User: What surface does this 75-residue minibinder cover on its target, a DinB-like domain-containing protein?

Target sequence: MSISKPSTAKTSDKKKTPDEQVPLRKQLISLLHGGQAHATFDEVINDFPANLRGTVPANLPYSAWQILEHLRITQRDILNFSAPPTGGYHGMKWPEEYWPKSPQPPATNSWDQCIAAIRSDAEHFHSLIENPNSDLYKPFRWGDGQNLLREALLVADHNAYHLGELLVIRRLLGAWPK

Starting binder: GLTMSPEAFAALDRDEAMRYLFREMRRYARRGEPPQAVLDAVIEDFEASDAGVILARFAVHDYEIFGDTPGFFDD

Predicted structure:
Amino acid sequence: MSISKPSTAKTSDKKKTPDEQVPLRKQLISLLHGGQAHATFDEVINDFPANLRGTVPANLPYSAWQILEHLRITQRDILNFSAPPTGGYHGMKWPEEYWPKSPQPPATNSWDQCIAAIRSDAEHFHSLIENPNSDLYKPFRWGDGQNLLREALLVADHNAYHLGELLVIRRLLGAWPK
Amino acid sequence: GLTMSPEAFAALDRDEAMRYLFREMRRYARRGEPPQAVLDAVIEDFEASDAGVILARFAVHDYEIFGDTPGFFDD
Repeated sequence: MSISKPSTAKTSDKKKTPDEQVPLRKQLISLLHGGQAHATFDEVINDFPANLRGTVPANLPYSAWQILEHLRITQRDILNFSAPPTGGYHGMKWPEEYWPKSPQPPATNSWDQCIAAIRSDAEHFHSLIENPNSDLYKPFRWGDGQNLLREALLVADHNAYHLGELLVIRRLLGAWPK
Repeated sequence: GLTMSPEAFAALDRDEAMRYLFREMRRYARRGEPPQAVLDAVIEDFEASDAGVILARFAVHDYEIFGDTPGFFDD
């Protein structure tokens, strides 16, 4: 999503200046999509049995629902920090606002709504990285030195870590497709 | 070492345990020690269950990712 700006510079053309960050944008997007060395998000959540979404496997501290919702919340938080809404970025309280309270989804449609939100927020976040006018290296003026590159690496790292755990939960529950 | 006994830690719910671990990681940081030192103490000094170790790894991972975010440690 590009930010519209007024322009009074008649002698310059943004298309004439190469975007020297294109190779990095491509690598970040590839990393965020996954699928090379790791199972993708879609592979892990596809047809996850409804009756197992809230089950906490023996010797693990979280259910699949808790991990999925945690992924949604943290990705949204990173997106909000990278592109704050009007009024600026408002921090959240850890752990209470970063994790759901219950191992069970609260409603029948919570799982599907969570997945839809993860996908929608990912598209928005990817658009920030793909925008040739964004500077991946420029620190956010509202942060403490963080830039979009750092935030993209955090999303990729955090998602890969928990997606692996979600896969393991699914296998332990006997619900990984053959 | 950690400020809480192994029995007290084992009795905490997940939110309480993660909050405790974050406070310990901040306390260790003031002494120049990395967050991994708290994980090591959970493993070695508490001899925590598999679930407790996994929880501590989550807390360390979140600390490393979000610890610089404004407001993350605010009550």

Advisor: The site is a patch of helices and neighbouring loops, with both aromatic and charged residues, though the starting binder cannot be placed on it reliably. All structures and binding effects here are computed predictions, not laboratory measurements. Each mutant is made from the incumbent, the best design so far, and compared with it.

User: Where does mutating binder phenylalanine 58 to aspartate leave the design?

Advisor: Phe58, in helix 4, has no dependable contacts to describe. The mutant is predicted to come out ahead and becomes the incumbent. Asp58 lies against target Tyr62 and Tyr161 and hydrogen-bonds to both, despite the nearby negative charge of target Glu165. Either those bonds or removal of the bulky ring may let the helix settle.

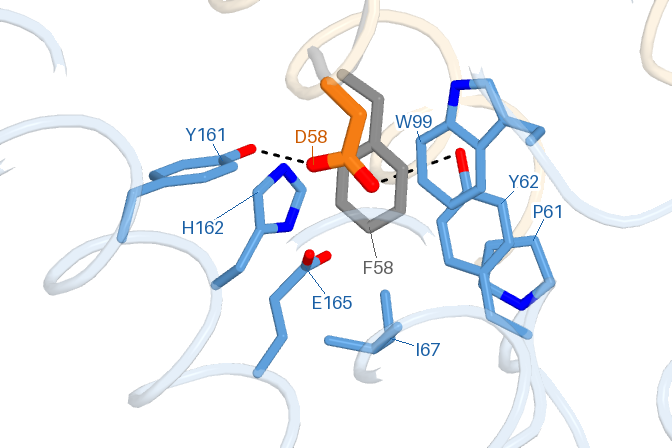
Phenylalanine 58 to aspartate, with the old side chain gray, the new one orange and target residues, including Tyr62, Tyr161 and Glu165, blue. Each close-up shows one of several predicted models, with close polar atoms joined by dashes; some don't hold up in repeat predictions, and the text doesn't count them.

User: Should alanine 51 to phenylalanine bind worse than the incumbent?

Advisor: Ala51, in helix 4, touches target Leu60 and Pro61 and shares a backbone hydrogen bond with target Asn59. Yes, predicted binding is worse, so alanine stays. The mutant has no reliable placement, leaving no contacts to explain why.

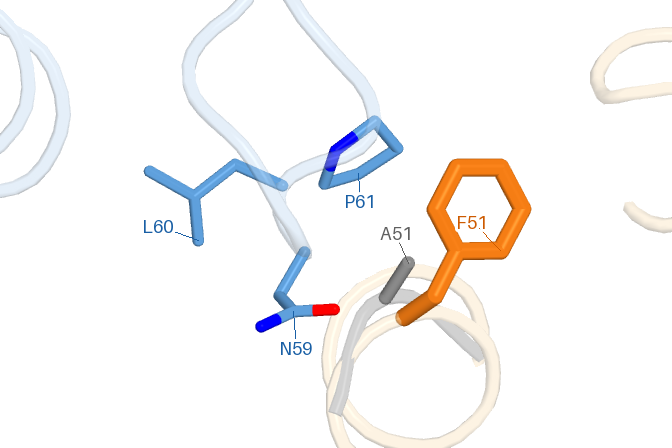
Alanine 51 to phenylalanine, beside target Asn59, Leu60 and Pro61.

User: How well does it bind after alanine 51 to tryptophan?

Advisor: Replacing the same alanine on that target loop, it is expected to bind about as well as before, and the incumbent stands. Trp51 keeps the backbone bond and rests on target Asn59, Leu60 and Pro61. Since this larger ring fits, bulk alone seems not to explain the phenylalanine result.

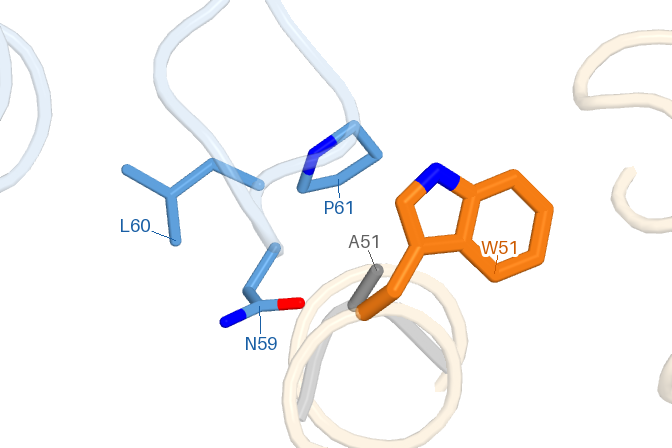
Alanine 51 to tryptophan, beside target Asn59, Leu60 and Pro61.

User: Does threonine 69 to arginine weaken or strengthen the grip?

Advisor: Thr69, in a binder loop, touches target Tyr89. The mutation greatly strengthens the predicted grip and is carried forward. Arg69 forms salt bridges with target Asp77 and Glu151 and lies against Phe81 and Tyr89. Its long, positive side chain reaches two acids, which probably outweighs repulsion from target Arg150.

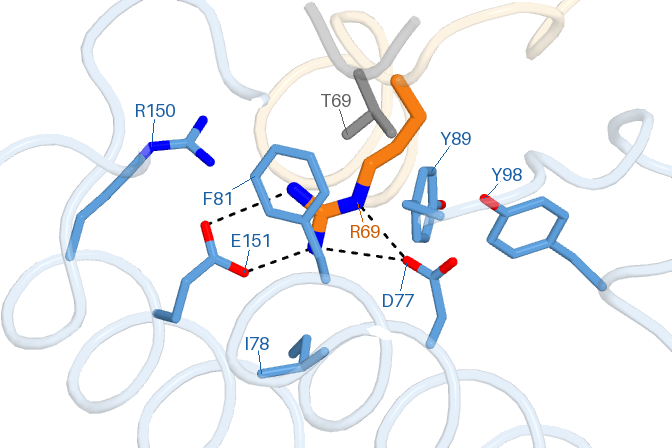
Threonine 69 to arginine, among target Asp77, Phe81, Tyr89, Arg150 and Glu151.

User: Is binding preserved, improved or reduced by alanine 59 to lysine?

Advisor: Ala59, in helix 4, sits against target Trp94. Predicted binding is sharply reduced. Lys59 still touches Trp94 and adds a hydrogen bond to target Tyr62, but binder Arg14 loses its bond to target Pro100, and binder Asp15 leaves target Pro95. A long, charged side chain here may disturb the seating of helix 2.

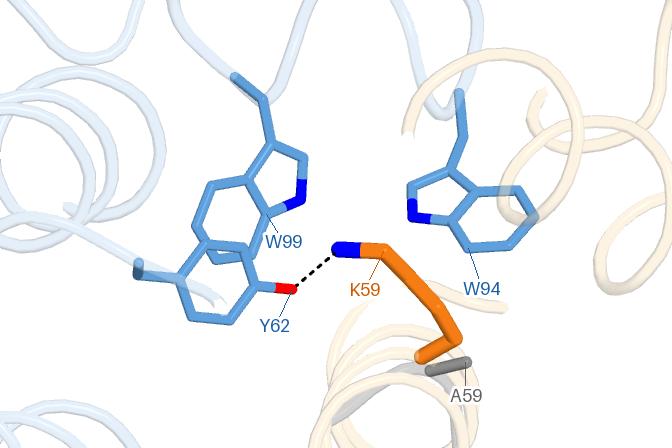
Alanine 59 to lysine, near target Tyr62, Trp94 and Trp99.

User: Does phenylalanine 66 to glutamate reduce the hold?

Advisor: Phe66, in helix 4, nestles among target Thr74, Ile78, Tyr98 and His158. Yes, the modelled hold is much reduced. Glu66 retains only Thr74 and Tyr98 and brings a negative charge near target Asp77. Lost hydrophobic packing and charge repulsion probably both contribute.

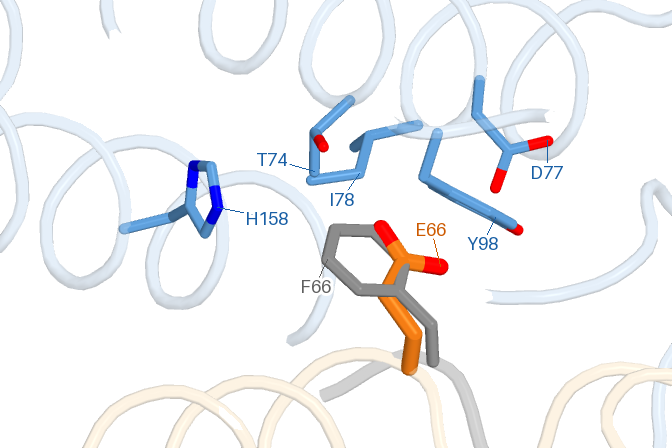
Phenylalanine 66 to glutamate, among target Thr74, Asp77, Ile78, Tyr98 and His158.

User: Where does phenylalanine 73 to leucine stand against the incumbent?

Advisor: Phe73, in the binder loop, leans on target Trp94. The mutant falls behind in predicted binding. Leu73 makes no lasting target contact, suggesting that hydrophobicity alone cannot replace the reach and flat face of the ring.

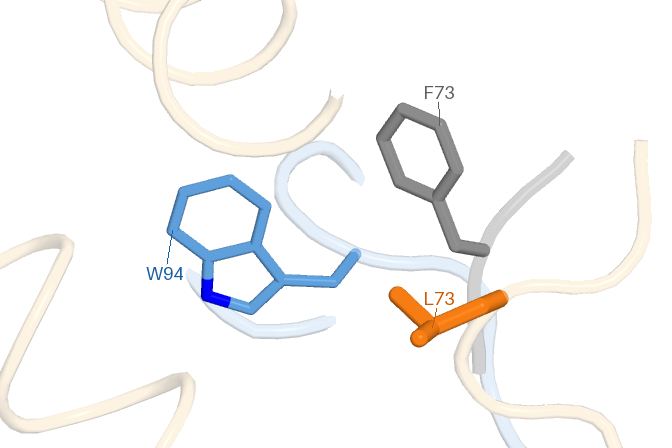
Phenylalanine 73 to leucine, with target Trp94.

User: Should aspartate 74 to asparagine bind worse?

Advisor: Asp74, also in the loop, rests against target Lys93. Yes, it is expected to bind worse than the incumbent. Asn74 only grazes Lys93, and the backbone of binder Gly71 loses its hydrogen bond to that lysine. The negative charge may help position the lysine, even without a modelled salt bridge.

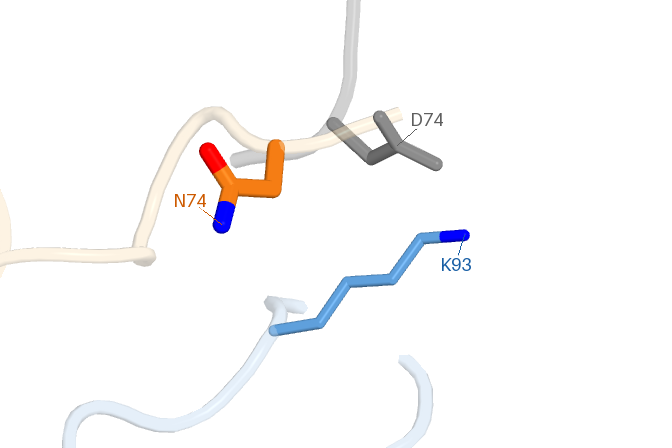
Aspartate 74 to asparagine, with target Lys93.

User: After methionine 18 to serine, how well does it bind?

Advisor: Met18, in helix 2, fits against target Trp94, Pro95 and Trp99. The prediction is far weaker binding than before. Ser18 keeps the first two contacts but misses Trp99, which also loses its hydrogen bond with binder Asp62. A small polar residue probably leaves this hydrophobic patch underfilled.

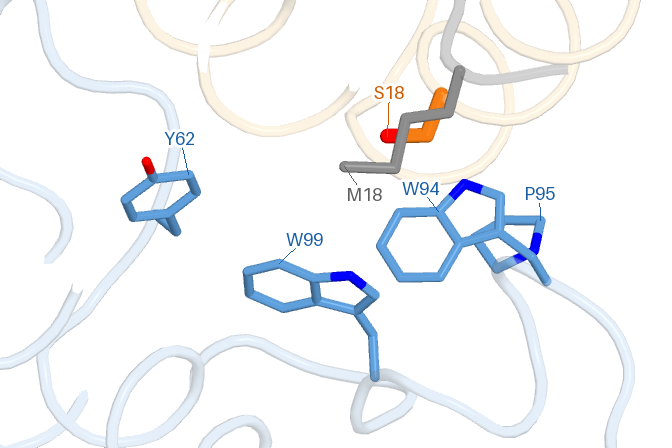
Methionine 18 to serine, near target Tyr62, Trp94, Pro95 and Trp99.

User: Does aspartate 58 to glycine weaken or strengthen the grip?

Advisor: Asp58 hydrogen-bonds to target Tyr62 and Tyr161. The computed grip is essentially unchanged, and aspartate stays. Gly58 only brushes the tyrosines, while binder His61 gains a hydrogen bond to target Asp157. The earlier gain here may therefore owe more to removing phenylalanine than to the bonds aspartate makes.

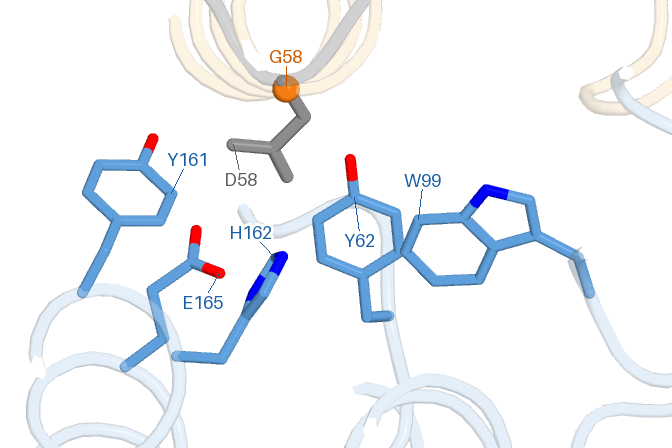
Aspartate 58 to glycine, near target Tyr62, Tyr161 and Glu165.

User: Following aspartate 62 to glycine, is binding preserved, improved or reduced?

Advisor: Asp62, in helix 4, touches target Trp94 and hydrogen-bonds to it and to Trp99. Predicted binding is greatly reduced. Gly62 makes neither bond and scarcely reaches Trp94, which also loses its packing with binder Ala59 and its backbone bond with binder Phe72. The carboxylate, a good acceptor for tryptophan NH groups, seems to organize this region.

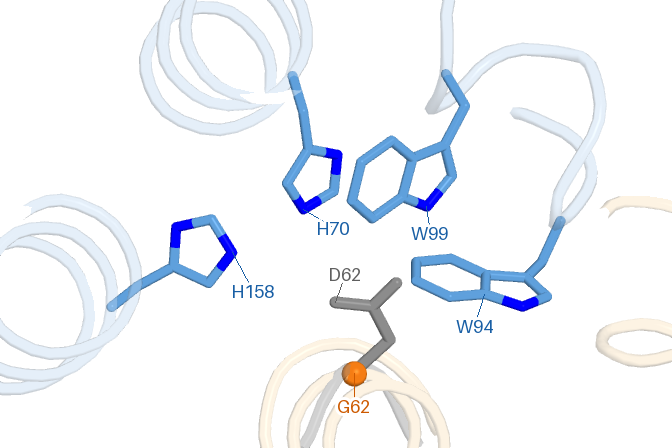
Aspartate 62 to glycine, among target His70, Trp94, Trp99 and His158.

User: Does arginine 14 to asparagine reduce the hold?

Advisor: Arg14, in helix 2, lies along target Tyr62 and Trp99 and hydrogen-bonds to the backbone of target Pro100. No, the predicted hold becomes firmer, and this mutant is the new incumbent. Asn14 bonds to the backbone of target Pro61 instead. Binder Met18 now reaches target Tyr62, and binder Leu55 reaches Pro61, so the shorter side chain may let its neighbours pack closer.

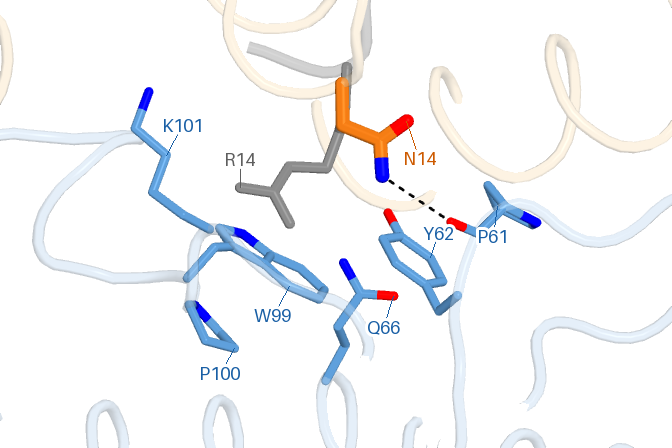
Arginine 14 to asparagine, near target Pro61, Tyr62, Trp99 and Pro100.

User: Where does phenylalanine 72 to valine stand?

Advisor: Phe72, in the binder loop, contacts target Trp94 and Tyr98 and shares a backbone hydrogen bond with Trp94. The prediction puts the mutant behind the incumbent. Val72 keeps that bond and touches target Gly91 and Tyr98, but no longer packs against Trp94, and neither does binder Phe22. Thinner aromatic cover for the tryptophan is the likely cost.

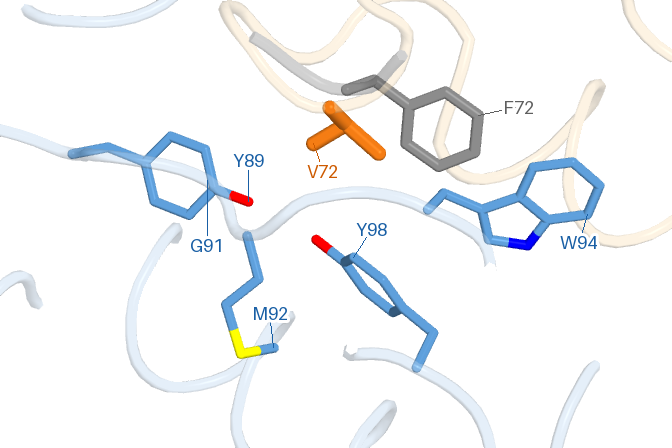
Phenylalanine 72 to valine, beside target Gly91, Trp94 and Tyr98.

User: Should aspartate 62 to histidine bind worse?

Advisor: In this incumbent, Asp62 hydrogen-bonds to target His70, Trp94 and Trp99. Yes, computed binding is worse. His62 bonds to target His70, His158 and His162 and still touches Trp94. Like glycine, though, it gives up both tryptophan bonds, suggesting that these particular partners matter.

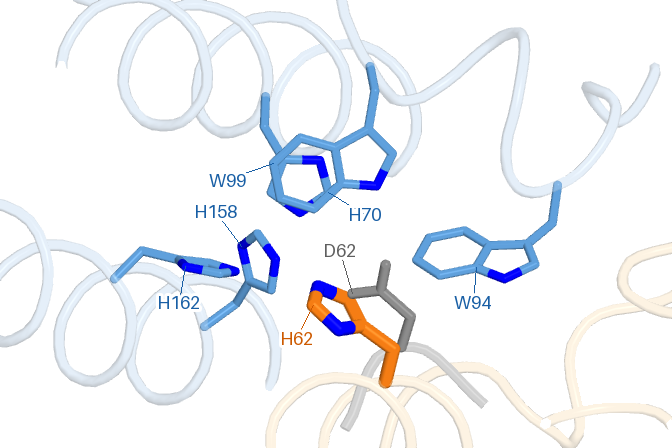
Aspartate 62 to histidine, among target His70, Trp94, Trp99, His158 and His162.

User: How well does it bind after methionine 18 to isoleucine?

Advisor: Met18 now spans target Tyr62, Trp94, Pro95 and Trp99. The mutant is expected to bind less well. Ile18 keeps all but Tyr62, which also loses contact with binder Leu55 and Asp58. Together with the serine result, this suggests that the patch needs length as well as hydrophobicity.

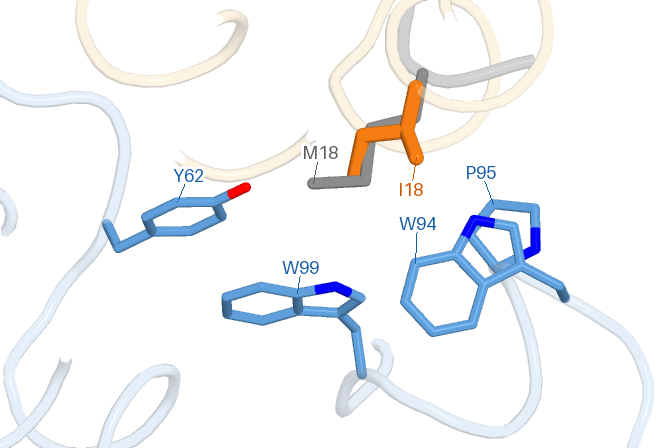
Methionine 18 to isoleucine, near target Tyr62, Trp94, Pro95 and Trp99.

User: Does proline 70 to glycine weaken or strengthen the grip?

Advisor: Pro70, in the binder loop, rests on target Tyr89. The mutation greatly weakens the modelled grip. Gly70 merely skims target Tyr89 and Gly91, and binder Asp15 loses its salt bridge to target Lys101. Proline probably supplies both a packing surface and a stiffness that glycine lacks.

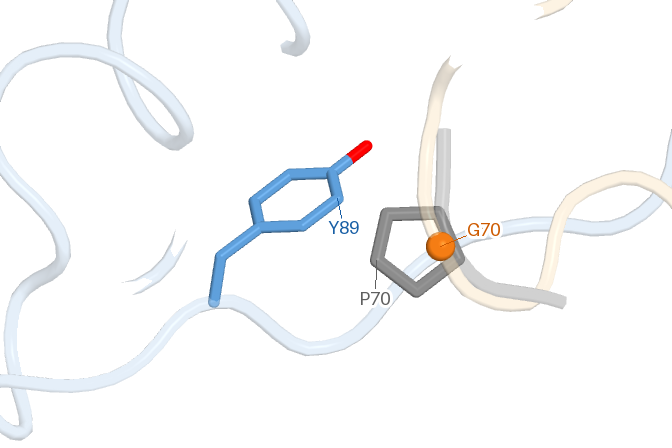
Proline 70 to glycine, with target Tyr89.

User: Which design is best overall?

Advisor: The one combining phenylalanine 58 to aspartate, threonine 69 to arginine and arginine 14 to asparagine. It has a confidently modelled interface and is predicted to bind far better than the start.

Final binder: GLTMSPEAFAALDNDEAMRYLFREMRRYARRGEPPQAVLDAVIEDFEASDAGVILARDAVHDYEIFGDRPGFFDD

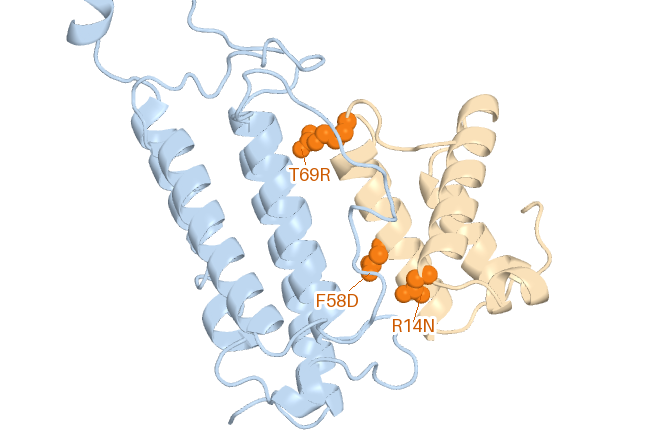
The whole final complex, with the target pale blue, the binder pale orange and side chains that differ from the start as orange spheres.

User: What does this target want from a binder?

Advisor: The predictions favor surrounding target Trp94 and Trp99. On the binder, that means aspartate at 62 to hydrogen-bond to both, a long, flexible methionine at 18, a small alanine at 59, and aromatic rings at 72 and 73.

They also favor arginine at binder position 69 to pair with target Asp77 and Glu151, supported by phenylalanine at 66 for packing, proline at 70 against target Tyr89, and aspartate at 74 beside target Lys93. At binder position 14, asparagine does better than arginine. There is more latitude at 58, which accepts aspartate or glycine, and at 51, which accepts alanine or tryptophan, though phenylalanine fares worse at both.

They disfavor an acid at binder position 66, lysine at 59, serine at 18 and glycine at 62 or 70 most strongly. New hydrogen bonds elsewhere are not predicted to make up for losing those to the target's tryptophans.